Design review of a minibinder for UPF0311 protein QY95_03133

Target, UPF0311 protein QY95_03133 from Bacillaceae (possibly a single domain of it): MSIETELLFKANIQVAAPIEVGNAGAGIRRVIPITGGTFEGPGMKGEILTGGADYQLIRPDGVTEVVAHYTIQTDDGVPIYITNKGYRHGPKEVIDKIIRGEAVPEGSYYFKTAPVFEVESGSTYDFLNRTIVIGHGVRNPSDVEMTFYQVL

Starting binder, 67 residues: SDEEELRRLEERRAGLREEVREVRAELKAAPKDDEERHAELYADRSELEDEQIDAGSQIQRVKRRMQ

Folding the sequences together gives this model.
């Protein structure tokens, strides 16, 4: 028996230019501000609120640790807080293109996450407080497309 | 009728789940260095997922009308 998943929602996350902190010893720190966007799935949709960011660390081995904190709001007015942690890595030439803001083929690199959701208890979306979710990411020059799948 | 429409939509949703499973299996089987094939399969999956979103939305609308 294998683990089954089902589409939860797709998100287009608008981002601003990276804030390059540089290498403080553990790796290269980059902060990617989130400026807005939308999400839509079979059972929920709405907007991505401004004020979040992805606090990336590029490790000496070339792996990017992504840690994004942001809030989405459903079209019926329910805010959902997201902590989205994961890894991005691939061939150096592909990753260098992404860092320079150049487009690369989807599938030419690894970008997977495991988000944690927080929503008010008893709301329509309360199931998110007890659901394992995994994500697939695509980094485009000016946005991030995330597709999230709930584990059944 | 609403009942017939709901049945048709739920059958479509079940069919979409099967198509997504097939594309996922093809992605797993595709050679890692075949960039063109991966791009095709990711586009196919994205299109199917858009259809899943649409089917889900329509199911919700029909169920709301039946209340």
């Amino acid at each position: 028996m294998s683990i089954e998943t089902e589409l939860l929602f797709k998100a287009n996350i608008q981002v601003a230019a990276p804030i390059e902190v540089g290498n403080a010893g553990a790796g290269i720190r980059r902060v990617i501000p989130i400026t807005g966007g939308t999400f839509e799935g079979p059972g929920m949709k709405g907007e991505i609120l401004t004020g979040g960011a992805d606090y990336q660390l590029i490790r000496p081995d070339g792996v990017t640790e992504v840690v994004a904190h942001y809030t989405i709001q459903t079209d019926d007015g329910v805010p959902i807080y997201i902590t989205n942690k994961g890894y991005r890595h691939g061939p150096k030439e592909v990753i260098d293109k992404i860092i320079r803001g150049e487009a690369v083929p989807e599938g030419s690199y690894y970008f997977k996450t495991a988000p944690v959701f927080e929503v008010e208890s008893g709301s329509t979306y309360d199931f998110l407080n007890r659901t394992i979710v995994i994500g697939h990411g695509v980094r485009n020059p000016s946005d991030v497309e995330m597709t999230f799948y709930q584990v059944l | 009728s609403d009942e017939e429409e709901l049945r048709r939509l739920e059958e479509r949703r079940a069919g979409l789940r099967e198509e997504v499973r097939e594309v996922r299996a093809e992605l797993k089987a595709a050679p890692k260095d075949d960039e063109e094939r991966h791009a095709e399969l990711y586009a196919d999956r994205s299109e199917l997922e858009d259809e899943q979103i649409d089917a889900g939305s329509q199911i919700q609308r029909v169920k709301r009308r039946m209340q």

The site is a set of target strands and the loops beside them. From the binder's first helix, Arg17 and Arg21 form salt bridges with target Glu6 and Glu4, and Arg24 hydrogen-bonds to target Thr5. From the second, Tyr42, Glu49 and Ile53 rest against the target, while Ser46 and Asp50 engage target Lys10. All structures and binding effects here are computed predictions, not measurements. Each variant is made from the baseline, the best design so far, and compared with it.

Variant 1. With isoleucine in place of Arg17, leucine in place of Ala39, aspartate in place of Glu49 and methionine in place of Ile53, the binder is predicted to bind far more loosely. No reliable pose emerges. Isoleucine cannot keep the salt bridge to target Glu6, and aspartate may be too short to reach target Tyr149 as Glu49 does.

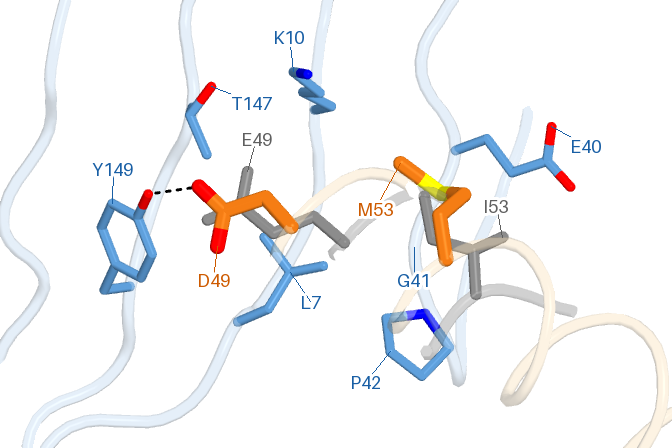
Methionine in place of Ile53 and aspartate in place of Glu49 near target Leu7, Lys10 and Tyr149, with old side chains gray, new ones orange and target residues blue. These views use one predicted model apiece and draw its polar contacts as dashes; the text goes by what most predictions agree on, which may be fewer bonds.

Variant 2. Methionine in place of Glu35 and valine in place of Ser46 make a variant to drop, with weaker predicted binding. Its placement is uncertain. Glu35 only grazes target Pro105, whereas Ser46 hydrogen-bonds to target Lys10, so the missing hydroxyl is the likelier cause.

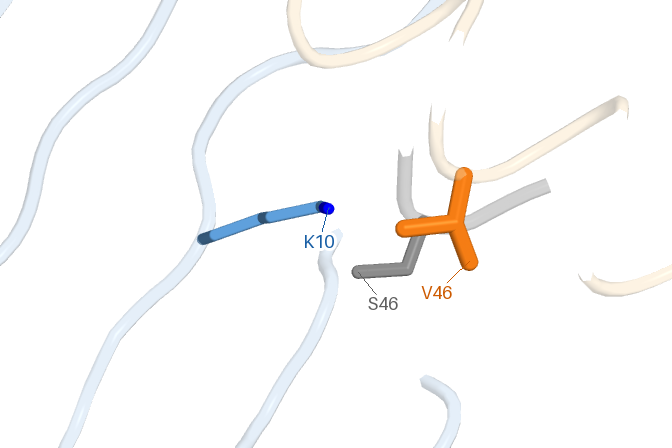
Valine in place of Ser46, beside target Lys10.

Variant 3. In the modeled complex, alanine in place of Arg17, tryptophan in place of Glu35, alanine in place of Glu49 and glutamate in place of Asp50 bind far less favorably than the baseline. The binder finds no dependable position. The alanines remove the groups that reach target Glu6 and Tyr149, and the longer acid at 50 may fit target Lys10 less well.

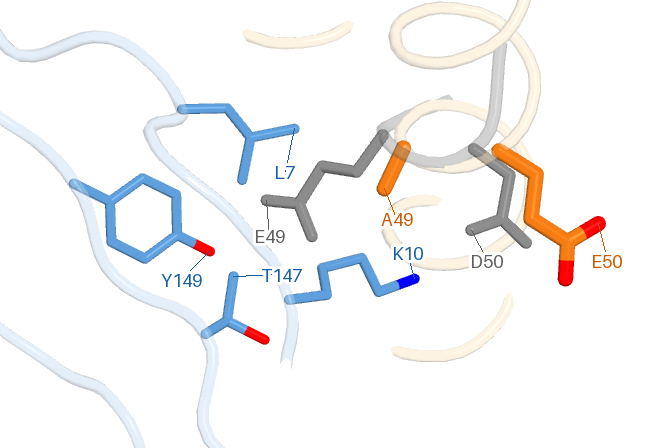
Alanine in place of Glu49 and glutamate in place of Asp50 near target Leu7, Lys10 and Tyr149, with the designs superimposed.

Variant 4. Given tyrosine in place of Arg21, phenylalanine in place of Arg45, glutamate in place of Ser46 and leucine in place of Ile53, the binder is expected to hold much more loosely. Its pose is unresolved. The charge that pairs with target Glu4 is gone, and a longer side chain at 46 may crowd target Lys10.

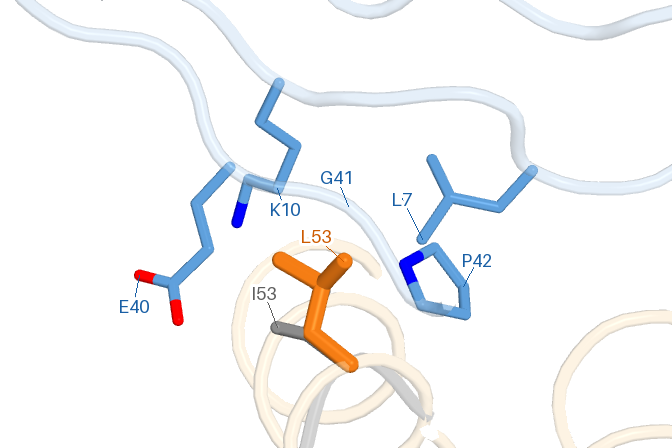
Leucine in place of Ile53 near target Leu7, Lys10 and Glu40 to Pro42, with the designs superimposed.

Variant 5. Asparagine in place of Arg17, asparagine in place of Tyr42, glutamine in place of Glu49 and histidine in place of Gln52 are a set to drop, with much poorer predicted binding. No trustworthy complex forms. Asparagine offers neither the charge of Arg17 for target Glu6 nor the ring that Tyr42 lays against target Glu106, Gly107 and His136.

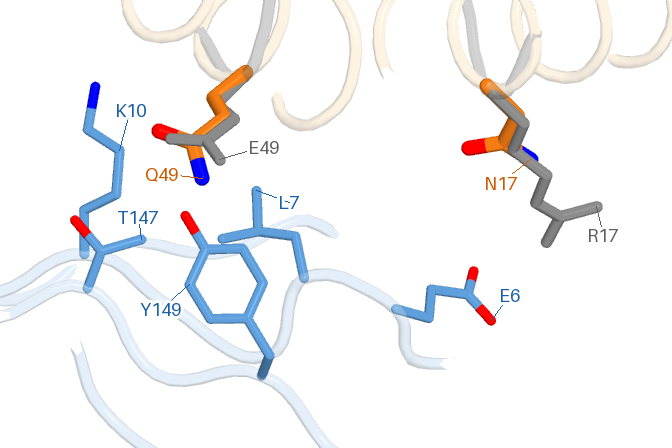
Glutamine in place of Glu49 and asparagine in place of Arg17 near target Glu6, Leu7 and Tyr149, with the designs superimposed.

Variant 6. Glutamate in place of Arg17, alanine in place of Arg24, arginine in place of Glu49 and methionine in place of Ile53 are computed to bind far less favorably. The docking is unsettled. The charge reversals would put an acid by target Glu6 and a base near target Lys10, making repulsion a plausible cause.

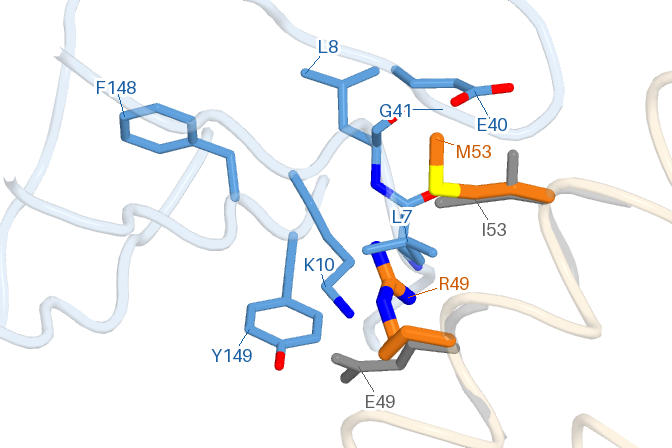
Arginine in place of Glu49 and methionine in place of Ile53 near target Leu7, Lys10 and Tyr149, with the designs superimposed.

Variant 7. With glutamine in place of Glu35 and lysine in place of Glu49, the predicted hold is much looser. No pose is convincing. The change at 35 is mild and peripheral, so suspicion falls on 49, where lysine replaces the acid bonded to target Tyr149 and brings like charge toward target Lys10.

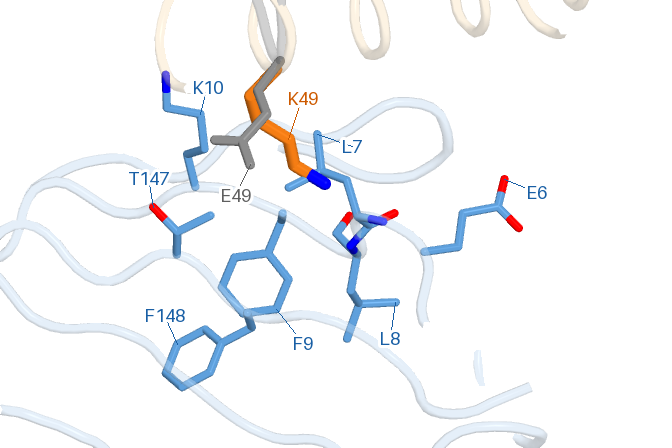
Lysine in place of Glu49 near target Leu7 and Lys10, with the designs superimposed.

Variant 8. Threonine in place of Tyr42, threonine in place of Arg45, methionine in place of Glu49 and asparagine in place of Ile53 are dropped, with far worse predicted binding. The binder cannot be placed reliably. Position 49 loses its polar tip, and 53 turns polar where isoleucine covers target Leu7, Lys10, Glu40 and Gly41; either could hurt.

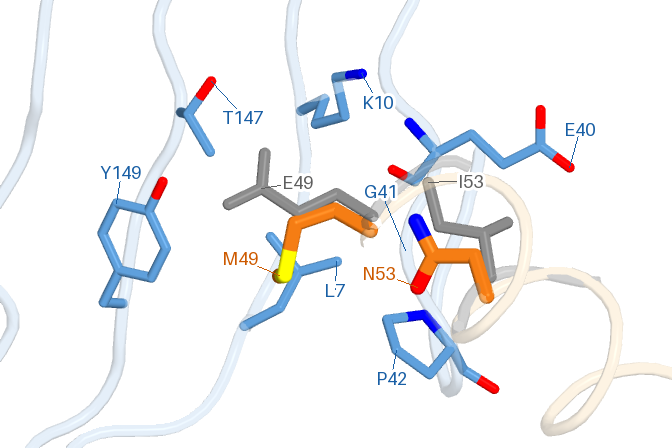
Methionine in place of Glu49 and asparagine in place of Ile53 near target Leu7, Lys10 and Tyr149, with the designs superimposed.

Variant 9. In the model, asparagine in place of Arg21 and arginine in place of Ala39 bind less favorably than the baseline. The salt bridge to target Glu4 becomes a hydrogen bond, and position 39 still has no lasting contact. Binder Gln52 now settles against target Leu7, which apparently does not compensate.

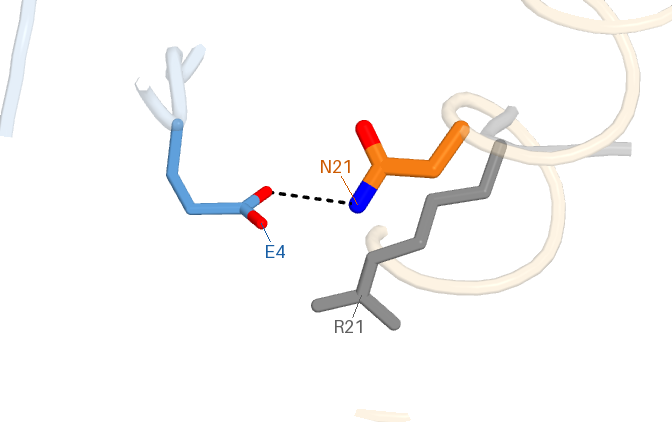
Asparagine in place of Arg21, beside target Glu4.

Variant 10. Once it has alanine in place of Arg24 and leucine in place of Ile53, the binder is predicted to bind much more loosely. Its orientation is undetermined. Alanine cannot hydrogen-bond to target Thr5, and leucine, though as hydrophobic as isoleucine, branches farther from the backbone and may sit differently against target Leu7.

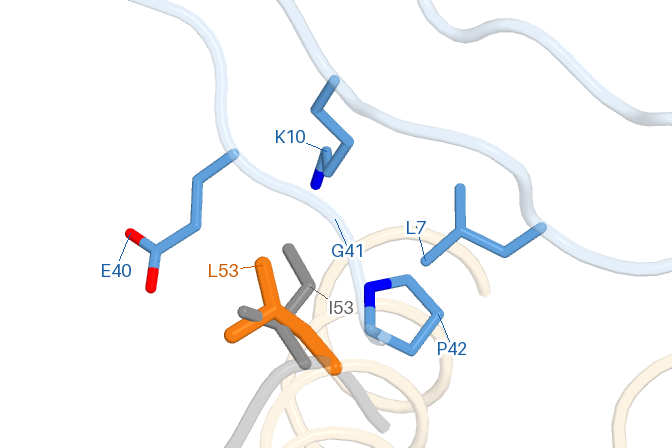
Leucine in place of Ile53, among target Leu7, Lys10 and Glu40 to Pro42.

Variant 11. Tyrosine in place of Arg17, lysine in place of Glu35, leucine in place of Tyr42 and arginine in place of Asp50 are a combination to drop, with far weaker expected binding. The modeled arrangement is unreliable. The charges that pair with target Glu6 and Lys10 are both lost, and Arg50 would probably repel that lysine.

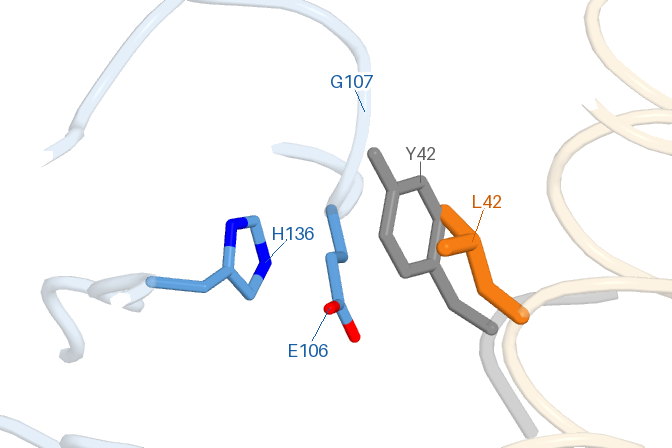
Leucine in place of Tyr42, near target Glu106, Gly107 and His136.

Variant 12. Methionine in place of Ile53 and glutamate in place of Arg64 are modeled as binding far less favorably. No clear pose remains. Arg64 has no persistent target contact, which suggests that flexible methionine is a poor replacement for compact isoleucine, although an effect of the charge reversal cannot be excluded.

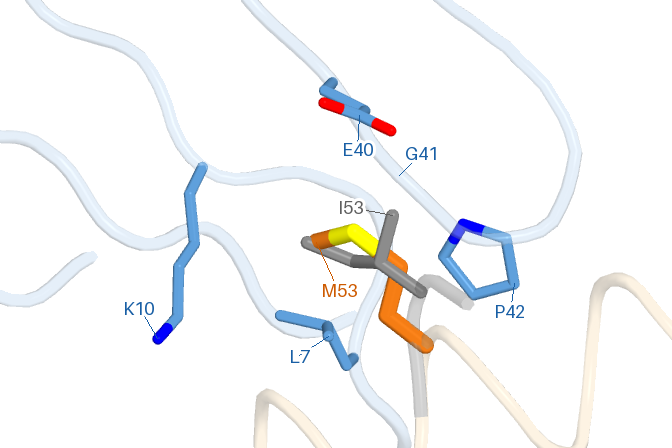
Methionine in place of Ile53, among target Leu7, Lys10 and Glu40 to Pro42.

Variant 13. With methionine in place of Arg17, glutamine in place of Ile53, tyrosine in place of Gly56 and alanine in place of Gln60, predicted binding is far looser. The complex is poorly defined. Position 17 loses its charge for target Glu6, position 53 turns polar, and a ring at 56 may crowd target Pro42.

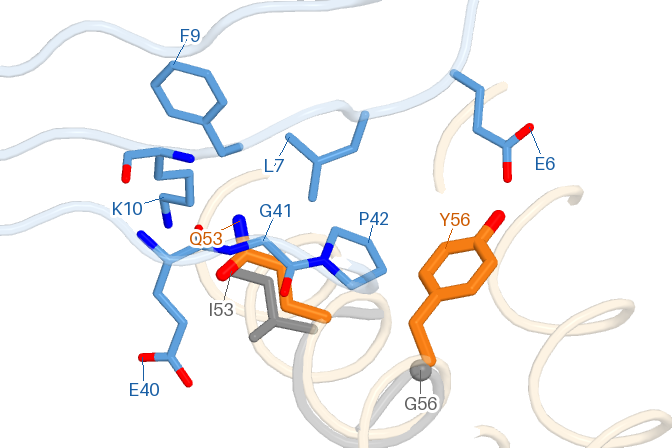
Glutamine in place of Ile53 and tyrosine in place of Gly56 near target Leu7, Lys10 and Pro42, with the designs superimposed.

Variant 14. Glutamine in place of Arg24 and leucine in place of Ile53 are dropped, with much worse predicted binding. Again the pose is in doubt. Glutamine could in principle still bond to target Thr5, yet the result matches variant 10. Both lose Arg24 and gain Leu53, so the two effects remain entangled.

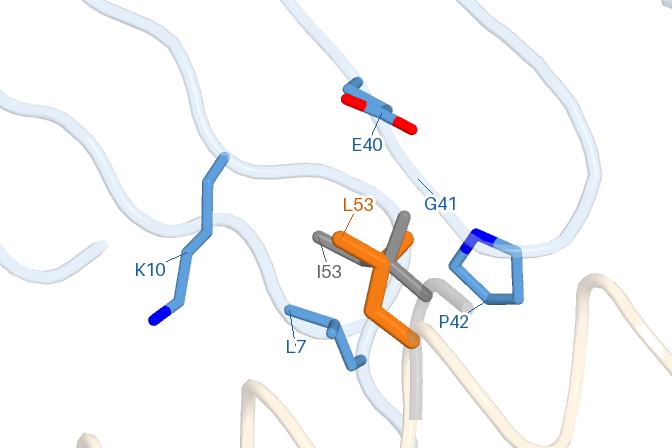
Leucine in place of Ile53, facing target Leu7, Lys10 and Glu40 to Pro42.

Variant 15. In the modeled complex, glutamate in place of Lys28, arginine in place of Tyr42, glutamate in place of Gln52 and isoleucine in place of Gln60 bind far more favorably, and this becomes the baseline. The pose shifts. Where tyrosine only packed, Arg42 forms salt bridges with target Glu106 and Glu145 and hydrogen-bonds to target Asn140. A long, positive side chain seems to suit this acidic patch, offering what asparagine, threonine and leucine could not.

Glu28 gains contact with target Gly107, while Glu52 and Ile60 turn glancing contacts into packing against target Leu7 and Pro42. On the first helix, Arg13 takes over the salt bridge to target Glu6, and Arg17 bonds to the backbone of target Thr5. Arg21 loses target Glu4 and Arg24 loses its bond to target Thr5, so neither link is indispensable. No substitution can be credited alone.

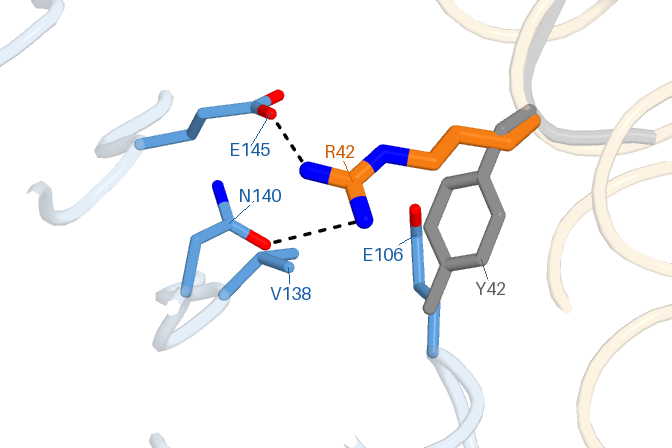
Arginine in place of Tyr42 near target Glu106, Val138, Asn140 and Glu145, with the designs superimposed.

Variant 16. With phenylalanine in place of Lys32 and proline in place of Glu35, the binder is predicted to bind more tightly, and both are carried forward. Lys32, in the binder's loop, touches only target Ser108; the ring also reaches the nonpolar target Val94 and Pro105. Position 35 has no stable contact before or after, though proline may steady the start of the second helix. Binder His38 gains a hydrogen bond to the backbone of target Glu106, and Arg42 now packs against that residue too. The two substitutions are not tested apart.

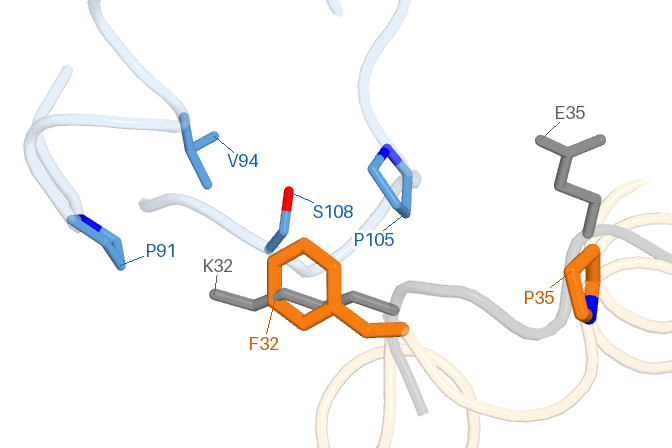
Phenylalanine in place of Lys32 and proline in place of Glu35, near target Pro91, Val94, Pro105 and Ser108.

The best design is variant 16, which also carries the substitutions of variant 15. It is predicted to bind far better than the start, with a confidently modeled interface.

Final binder: SDEEELRRLEERRAGLREEVREVRAELEAAPFDDPERHAELRADRSELEDEEIDAGSQIIRVKRRMQ

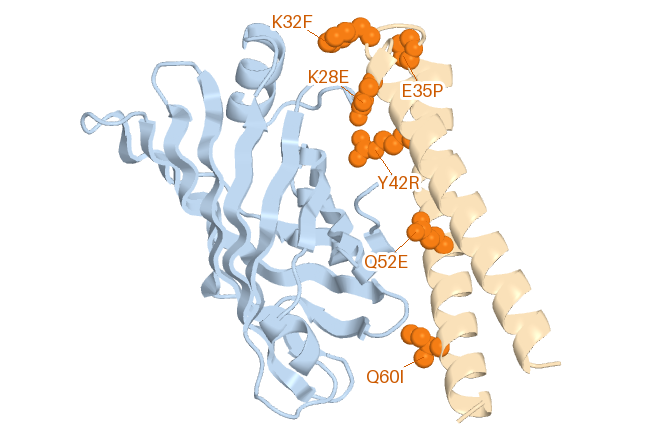
The whole final complex, with the target pale blue, the binder pale orange and side chains that differ from the start as orange spheres.

The predictions favor a binder that matches the target's charges. Arginines at binder positions 42 and 45 meet target Glu106 and Glu145, although Arg45 also lies close to the like charge of target Lys10. That lysine is held by the small, polar Ser46 and the acids Glu49 and Asp50. On the first helix, Arg13 pairs with target Glu6 and Arg17 bonds to target Thr5.

They also favor close packing: isoleucine at 53 against target Leu7 and Glu40 to Pro42, Glu52 against target Leu7, isoleucine at 60 on target Pro42, and an aromatic ring at 32 against target Val94 and Pro105. They argue against positive charge at 49 or 50, a larger side chain at 46, and replacing Arg17, Glu49 or Ile53, even with close relatives. These warnings all come from combined substitutions made before the pose shifted, so they are strongest as a pattern and less certain for any one residue.